A lone tyrosine, the only aromatic residue at the site, sits on a helix between a leucine-rich surface and a cluster of glutamates. It belongs to an ArsR-family transcriptional regulator from Halobacteria, the target of this nanobody design.

Target sequence: MSASDAEAVNDDPSIDRWERVRDLPPSAKLVAKVLEYEETLSQSELAEETLLPPRTVRYALTRLEEADAVESRFSFTDARKRLYTLAL

Starting nanobody: QVQLQESGGGSVQAGGSLKLSCAASGRETKPLPIGWFRQAPGQDREFVATIFIKILDFYADSVKGRFTISRDNAKNTGYLQMNSLKPEDTAVYYCAARRSRRADEQGRSKYWGQGTQVTVSS

Computed backbone of the complex, before any changes:
């Protein structure tokens, strides 16, 4: 095994899964933390839960998606609504 | 029901400081986000800061570095320390808090205080 494959640390289930959000803006960390508590929320529900402006929530979710820290799906009960879940 | 009461507003000269308090009463046992908003005459209400639990906070760009949000969970009270105040900080300041995890049956998940006036003279 080559030492140059230090990314093998990413395969260890005991590694802090929050490392993917460590360098993200405070808004993204706040949204991620609320999703940990609430599990699955829409964008509007996240704005309510965080008291952040809606555009700040959208930005935070973009950053979290770019970091593969959240995933989304459309709601079965309202196909216009995306639901976000923590993917850490 | 959560009721919120702001205090600590007043008049100060530019460069001065004020500390606002937001006392929450009611039956919430878990930490709520507490936020601060403000509204100047003729303007829409604008976001100032929010804090979730004691360590996750976020600020509007216009107040970053001058304002500090904090909370005391034992007293169920949020605070906004405002330093280096400018005339453009003049506004009615409102606190907001989230009800517990679920909205009420009518969809309401957020509560507002009555507001406290902050006036900064040049």
């Amino acid at each position: 095994m080559s030492a140059s494959d230090a990314e093998a640390v990413n395969d260890d289930p005991s590694i802090d899964r929050w490392e993917r959000v460590r360098d993200l803006p405070p808004s993204a960390k706040l949204v991620a933390k609320v999703l940990e508590y609430e599990e699955t929320l829409s964008q509007s529900e996240l704005a309510e839960e965080t008291l952040l402006p809606p555009r700040t929530v959208r930005y935070a979710l973009t950053r979290l998606e770019e970091a593969d820290a959240v995933e989304s799906r459309f709601s079965f009960t309202d196909a216009r609504k995306r639901l976000y879940t923590l993917a850490l | 029901q959560v009721q919120l009461q702001e205090s600590g507003g007043g008049s100060v000269q530019a460069g001065g400081s004020l500390k606002l308090s937001c006392a929450a009463s009611g039956r919430e046992t878990k930490p709520l986000p507490i936020g601060w908003f403000r509204q100047a005459p003729g303007q829409d209400r604008e976001f100032v800061a929010t804090i979730f639990i004691k360590i996750l906070d976020f600020y509007a760009d216009s107040v970053k570095g001058r304002f500090t949000i904090s909370r005391d969970n034992a007293k169920n009270t949020g605070y906004l320390q405002m330093n280096s105040l400018k005339p453009e900080d003049t506004a009615v300041y409102y606190c907001a808090a989230r009800r517990s995890r679920r909205a009420d049956e009518q969809g309401r998940s957020k509560y507002w205080g009555q507001g406290t006036q902050v006036t900064v003279s040049s």

All structures were predicted, and each effect came from comparing modelled interfaces, with nothing measured. Numbering is sequential along each chain and follows no antibody scheme.

## Gly35Asp and Asp57His

The first mutant combined Gly35Asp in CDR1 with Asp57His in CDR2, replacing residues that grazed target Leu51 and Pro26, respectively. Its affinity was estimated to be far lower than that of the starting nanobody, which remained the working design. No reliable binding arrangement emerged. A carboxylate near Leu51 may have been costly to bury, though neither substitution was isolated.

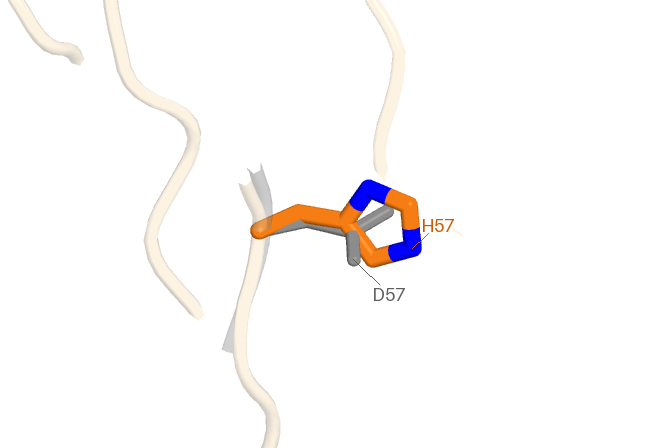
Asp57His overlaid on the earlier pose, with the old side chain gray, the new one orange and no target residue (blue in close-ups) near enough to draw. Throughout, dashed lines are the polar contacts of just the one model drawn; the text counts only contacts that most of the models share.

## Arg98Lys and Ala103Leu

In CDR3, Arg98Lys altered a residue that lay against target Glu48 and formed a salt bridge with Glu49, while Ala103Leu altered one with no lasting contact. With both adopted, the target was predicted to be held more tightly, and this became the working design. Lys98 kept the same interactions and Leu103 gained none, so the contacts did not explain the improvement.

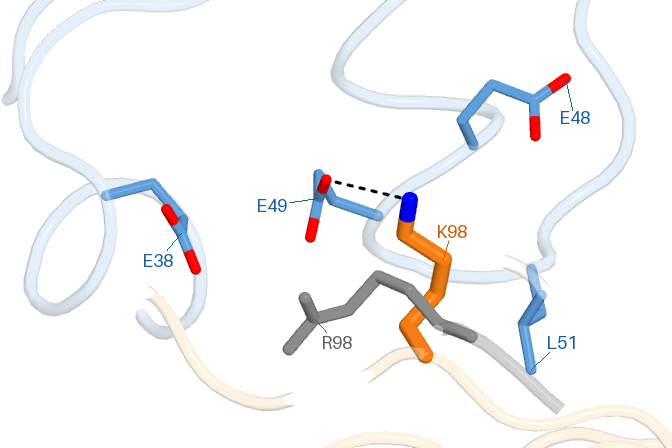
Arg98Lys with target Glu38, Glu48, Glu49 and Leu51.

## Phe52Val

Phe52Val removed a CDR2 ring that rested on Leu30, Lys33, Val34 and Tyr37 of a target helix. The mutant was expected to bind less tightly than the working design. Valine reached only Leu30 and Val34, suggesting that a small hydrophobic side chain could not span this helix face.

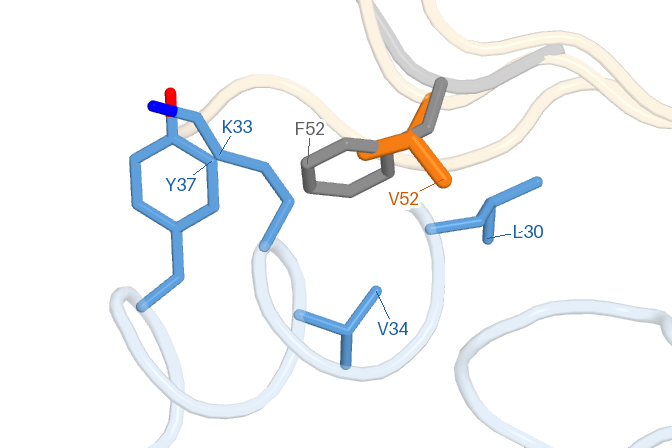
Phe52Val with target Leu30, Lys33, Val34 and Tyr37.

## Phe58Trp

Phe58Trp enlarged the CDR2 ring that met target Ser27, Leu52 and Thr56. Estimated affinity fell far below that of the working design. Tryptophan kept those partners and added Pro26, while binder Pro33 and Leu56 picked up target Thr50 and Lys29, respectively. The added contacts did not account for the loss, although the larger ring may have fitted awkwardly.

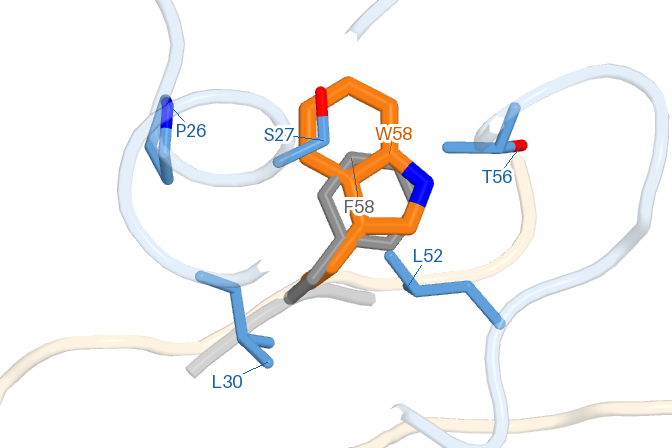
Phe58Trp with target Pro26, Ser27, Leu30, Leu52 and Thr56.

## Ala96Leu and Lys98Tyr

Ala96Leu and Lys98Tyr changed CDR3 where alanine touched target Leu51 and lysine engaged Glu48 and Glu49. With this pair, the modelled hold on the target was far weaker, and the nanobody could not be placed with confidence. Crowding at Leu51 or an ill-fitting ring beside the glutamates could have been responsible.

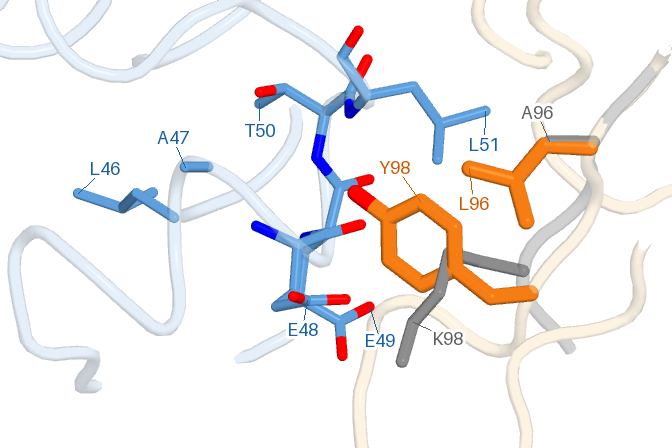
Lys98Tyr and Ala96Leu overlaid on the earlier pose, with target Leu46, Ala47, Glu48, Glu49, Thr50 and Leu51.

## Ile34Leu and Asp57Lys

Ile34Leu in CDR1 and Asp57Lys in CDR2 replaced residues that only brushed target Leu51 and Pro26, respectively. This mutant was expected to bind far less tightly than the working design, and it gave no dependable complex. Such marginal contacts explained little, but altered branching or reversed charge may have disturbed the nanobody's own structure.

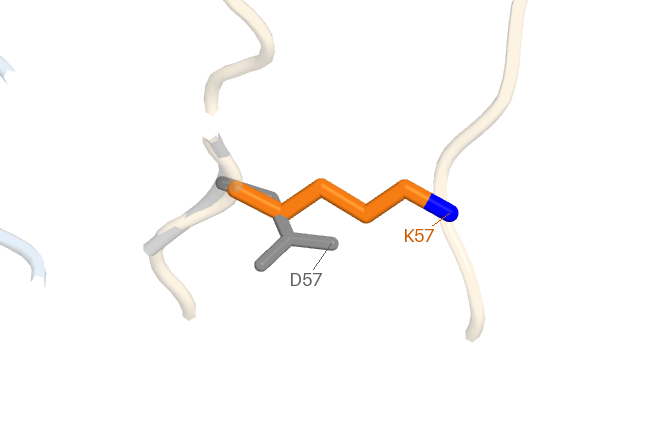
Asp57Lys, with no target residue near enough to draw.

## Leu56Phe

Leu56Phe put a ring at a CDR2 position that had leaned on target Lys33. Affinity was estimated to be higher than that of the working design, and the substitution was carried forward. Phe56 covered target Lys29, Leu30 and Lys33, probably because its broad face suited both the leucine and the hydrocarbon stems of the lysines. Elsewhere, binder Pro33 gained contact with target Glu49 and Thr50, and binder Arg101 with Glu49.

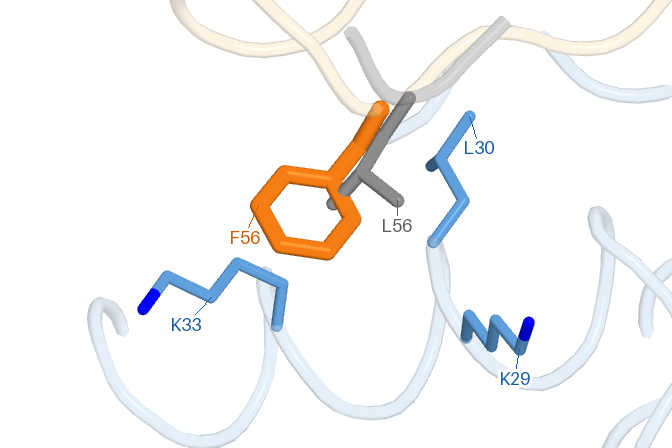
Leu56Phe with target Lys29, Leu30 and Lys33.

## Ala96Leu and Lys110Tyr

Ala96Leu was paired with Lys110Tyr in CDR3, where the alanine skimmed target Leu51 and the lysine lay against it. Adopting them was predicted to loosen the hold on the target greatly. The binding arrangement was uncertain, as in the earlier mutant containing Leu96. That cast suspicion on bulk at position 96 without clearing Tyr110.

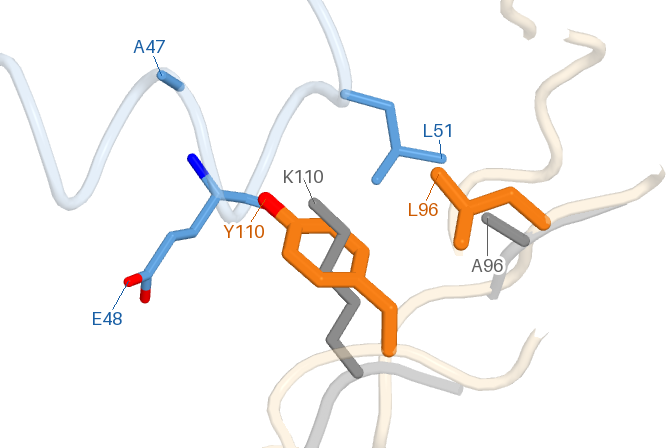
Lys110Tyr and Ala96Leu with target Ala47, Glu48 and Leu51.

## Asp57Thr

Asp57Thr removed a CDR2 charge at the fringe of target Pro26 and Leu30. The mutant was expected to bind about as well as the working design and was not retained. Threonine made the same faint contacts, while binder Pro31 gained target Tyr37 and binder Pro33 lost target Glu49. The negative charge at position 57 therefore seemed dispensable.

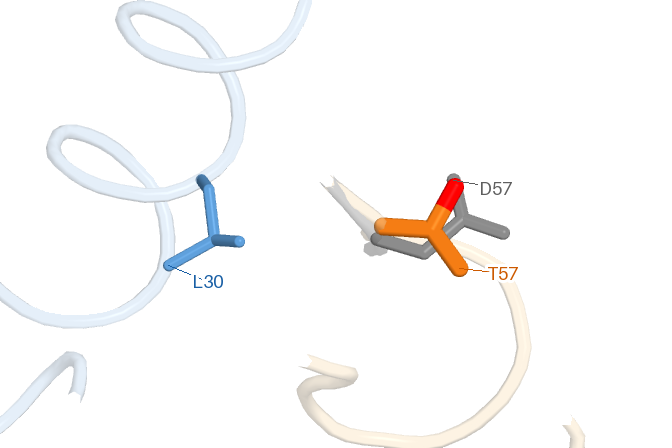
Asp57Thr with target Leu30.

## Phe52Val and Phe58Tyr

Phe52Val and Phe58Tyr altered two CDR2 rings, the first lying on target Leu30, Lys33, Val34 and Tyr37, the second on Pro26, Ser27, Leu52 and Thr56. Estimated affinity was far lower than that of the working design, and no convincing complex formed in the model. Valine alone had cost less in an earlier background, so the tyrosine hydroxyl may have added to the damage.

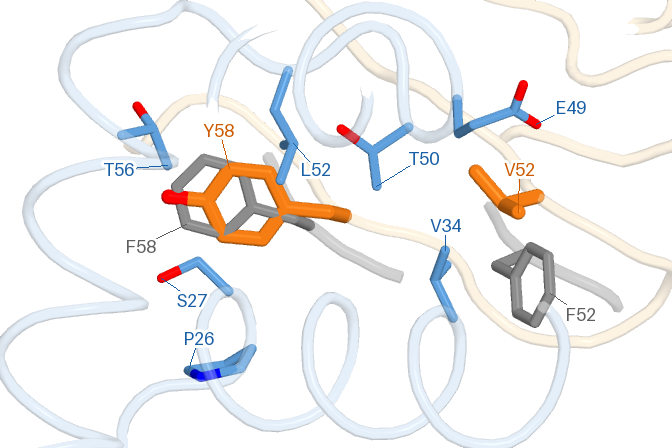
Phe58Tyr and Phe52Val with target Pro26, Ser27, Val34, Glu49, Thr50, Leu52 and Thr56.

## Ser100Pro

Ser100Pro replaced a CDR3 serine that had no persistent partner on the target. With proline there, the target was predicted to be held more weakly. Pro100 also lacked a partner, but binder Pro33 lost target Glu49 and binder Arg101 lost target Leu41. Proline's restricted backbone may have shifted the loop and its neighbors.

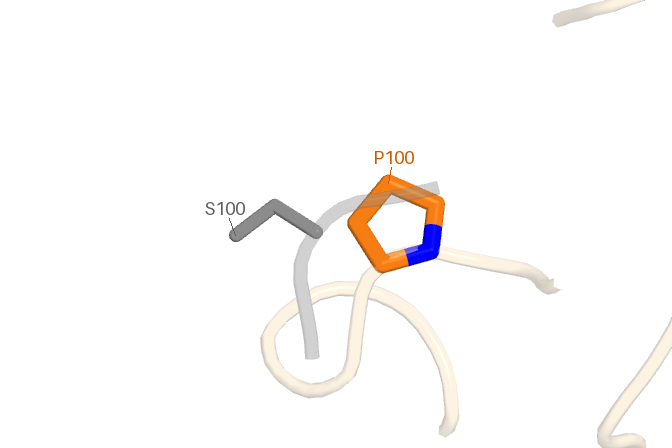
Ser100Pro, with no target residue near enough to draw.

## Phe56Trp and Lys98Ser

Phe56Trp enlarged the CDR2 ring on target Lys29, Leu30 and Lys33, while Lys98Ser removed the CDR3 charge paired with target Glu49. The mutant was expected to bind about as well as the working design, which stayed unchanged.

Trp56 kept the same partners, and Ser98 hydrogen-bonded to the backbone of target Glu49 and touched Leu51. Binder Phe52 lost target Leu30, and binder Arg101 lost Glu49. The hydrogen bond may have replaced the salt bridge, or the two substitutions may have offset each other.

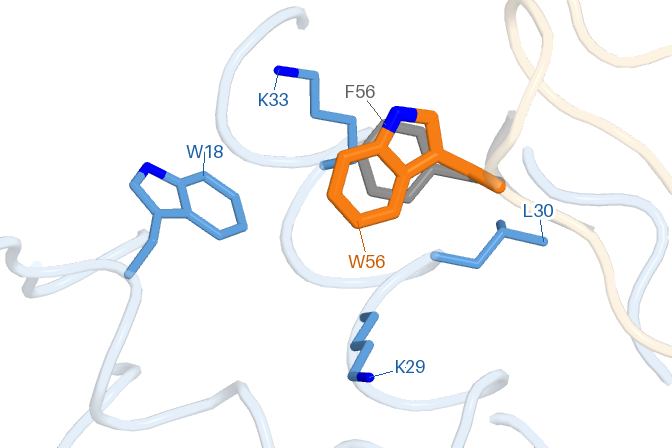
Phe56Trp with target Trp18, Lys29, Leu30 and Lys33.

## Asp57Ser and Lys98Glu

Asp57Ser changed the CDR2 residue grazing target Pro26 and Leu30, and Lys98Glu reversed the CDR3 charge facing Glu48 and Glu49. Affinity was estimated to be far below that of the working design, with no trustworthy placement of the nanobody. Since position 57 had tolerated threonine, repulsion between Glu98 and the target's glutamates seemed the likelier cause, though it was not tested alone.

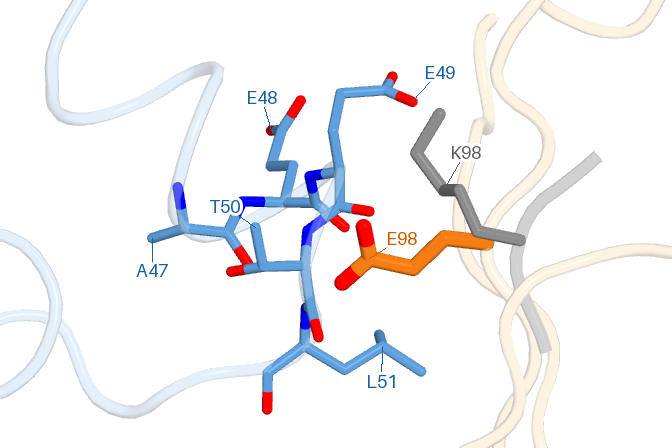
Lys98Glu overlaid on the earlier pose, with target Ala47, Glu48, Glu49, Thr50 and Leu51.

## Pro33Thr and Lys54Gly

Pro33Thr replaced a CDR1 proline resting on target Glu49, Thr50 and Leu51, and Lys54Gly removed a CDR2 side chain with no stable contact. Together they were predicted to tighten the hold on the target, and both joined the working design. Thr33 stayed against Thr50 and Leu51 and hydrogen-bonded to the Glu49 backbone, to which proline could donate no such bond. That may have helped, but glycine could also have eased the CDR2 turn.

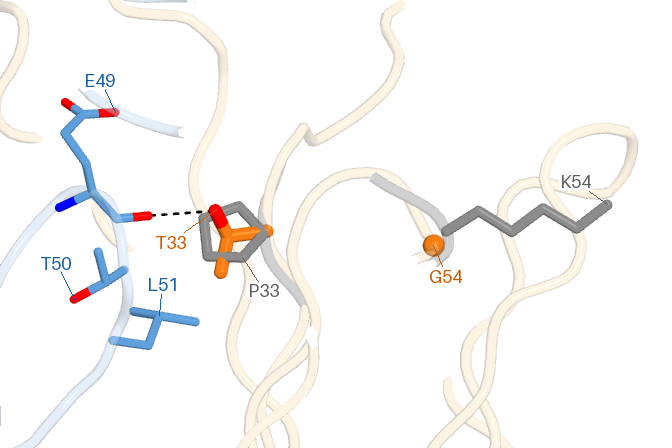
Pro33Thr and Lys54Gly with target Glu49, Thr50 and Leu51.

## Phe52Val in a changed background

Phe52Val again removed the CDR2 ring spanning target Leu30, Lys33, Val34 and Tyr37. This mutant was expected to bind far less tightly than the working design, and its position on the target was unresolved. The substitutions adopted in the meantime had apparently not reduced the need for that ring.

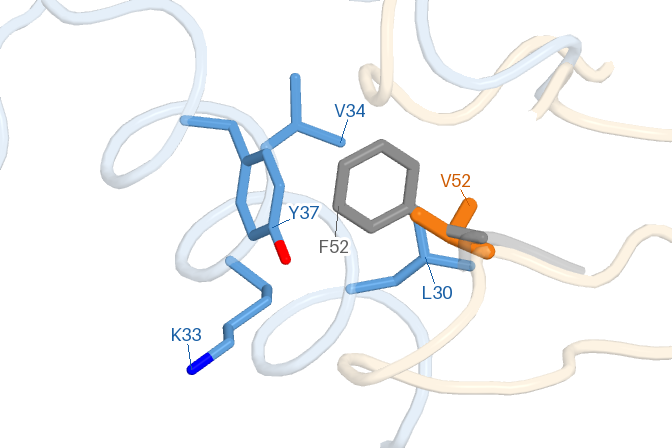
Phe52Val overlaid on the earlier pose, with target Leu30, Lys33, Val34 and Tyr37.

## Phe52Leu and Ser100Trp

Phe52Leu replaced the same helix-facing ring, while Ser100Trp enlarged a CDR3 residue that now brushed target Glu38. Estimated affinity was far lower than that of the working design.

Leu52 kept target Leu30, Lys33 and Val34 but lost Tyr37, and Trp100 settled against Val34 and Tyr37. Binder Arg101 gained packing and a backbone hydrogen bond with target Tyr37, plus a salt bridge with Glu38, while binder Arg102 lost its bridge to target Glu39. The new CDR3 contacts may have failed to make up for the missing ring, or tryptophan may itself have strained the loop.

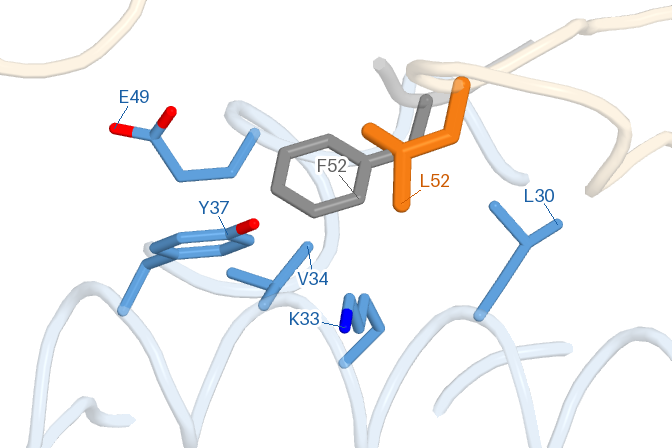
Phe52Leu with target Leu30, Lys33, Val34, Tyr37 and Glu49.

## The resulting design

The best design carried Pro33Thr, Lys54Gly, Leu56Phe, Arg98Lys and Ala103Leu. It was predicted to bind far more tightly than the starting nanobody, through a confidently modelled interface.

Final sequence: QVQLQESGGGSVQAGGSLKLSCAASGRETKPLTIGWFRQAPGQDREFVATIFIGIFDFYADSVKGRFTISRDNAKNTGYLQMNSLKPEDTAVYYCAAKRSRRLDEQGRSKYWGQGTQVTVSS

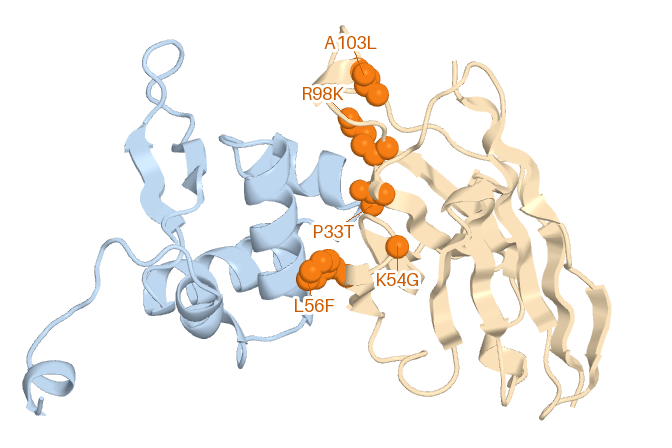
The final complex, with the target pale blue, the binder pale orange and the side chains that differ from the start as orange spheres.

## What this target wants

The predictions favored phenylalanines at binder positions 52 and 56, covering the target helix from Lys29 to Tyr37 alongside binder Ile53, and at 58, against target Ser27, Leu52 and Thr56. Binder Phe37, Phe47 and Lys110 covered the hydrophobic target loop from Leu51 to Pro53, while the small polar Thr33 and Thr50 of the binder hydrogen-bonded to the backbone just before it.

Opposite the target's glutamates, the predictions favored positive charge, with binder Lys98, Arg101 and Arg102 pairing with Glu49, Glu45 and Glu39, respectively. Serine at 98 was nonetheless tolerated alongside Trp56.

They disfavored smaller aliphatic residues at binder position 52, tryptophan at 58 and proline at 100. On the weaker evidence of paired substitutions, they also argued against leucine at 96, glutamate or tyrosine at 98, and aspartate at 35.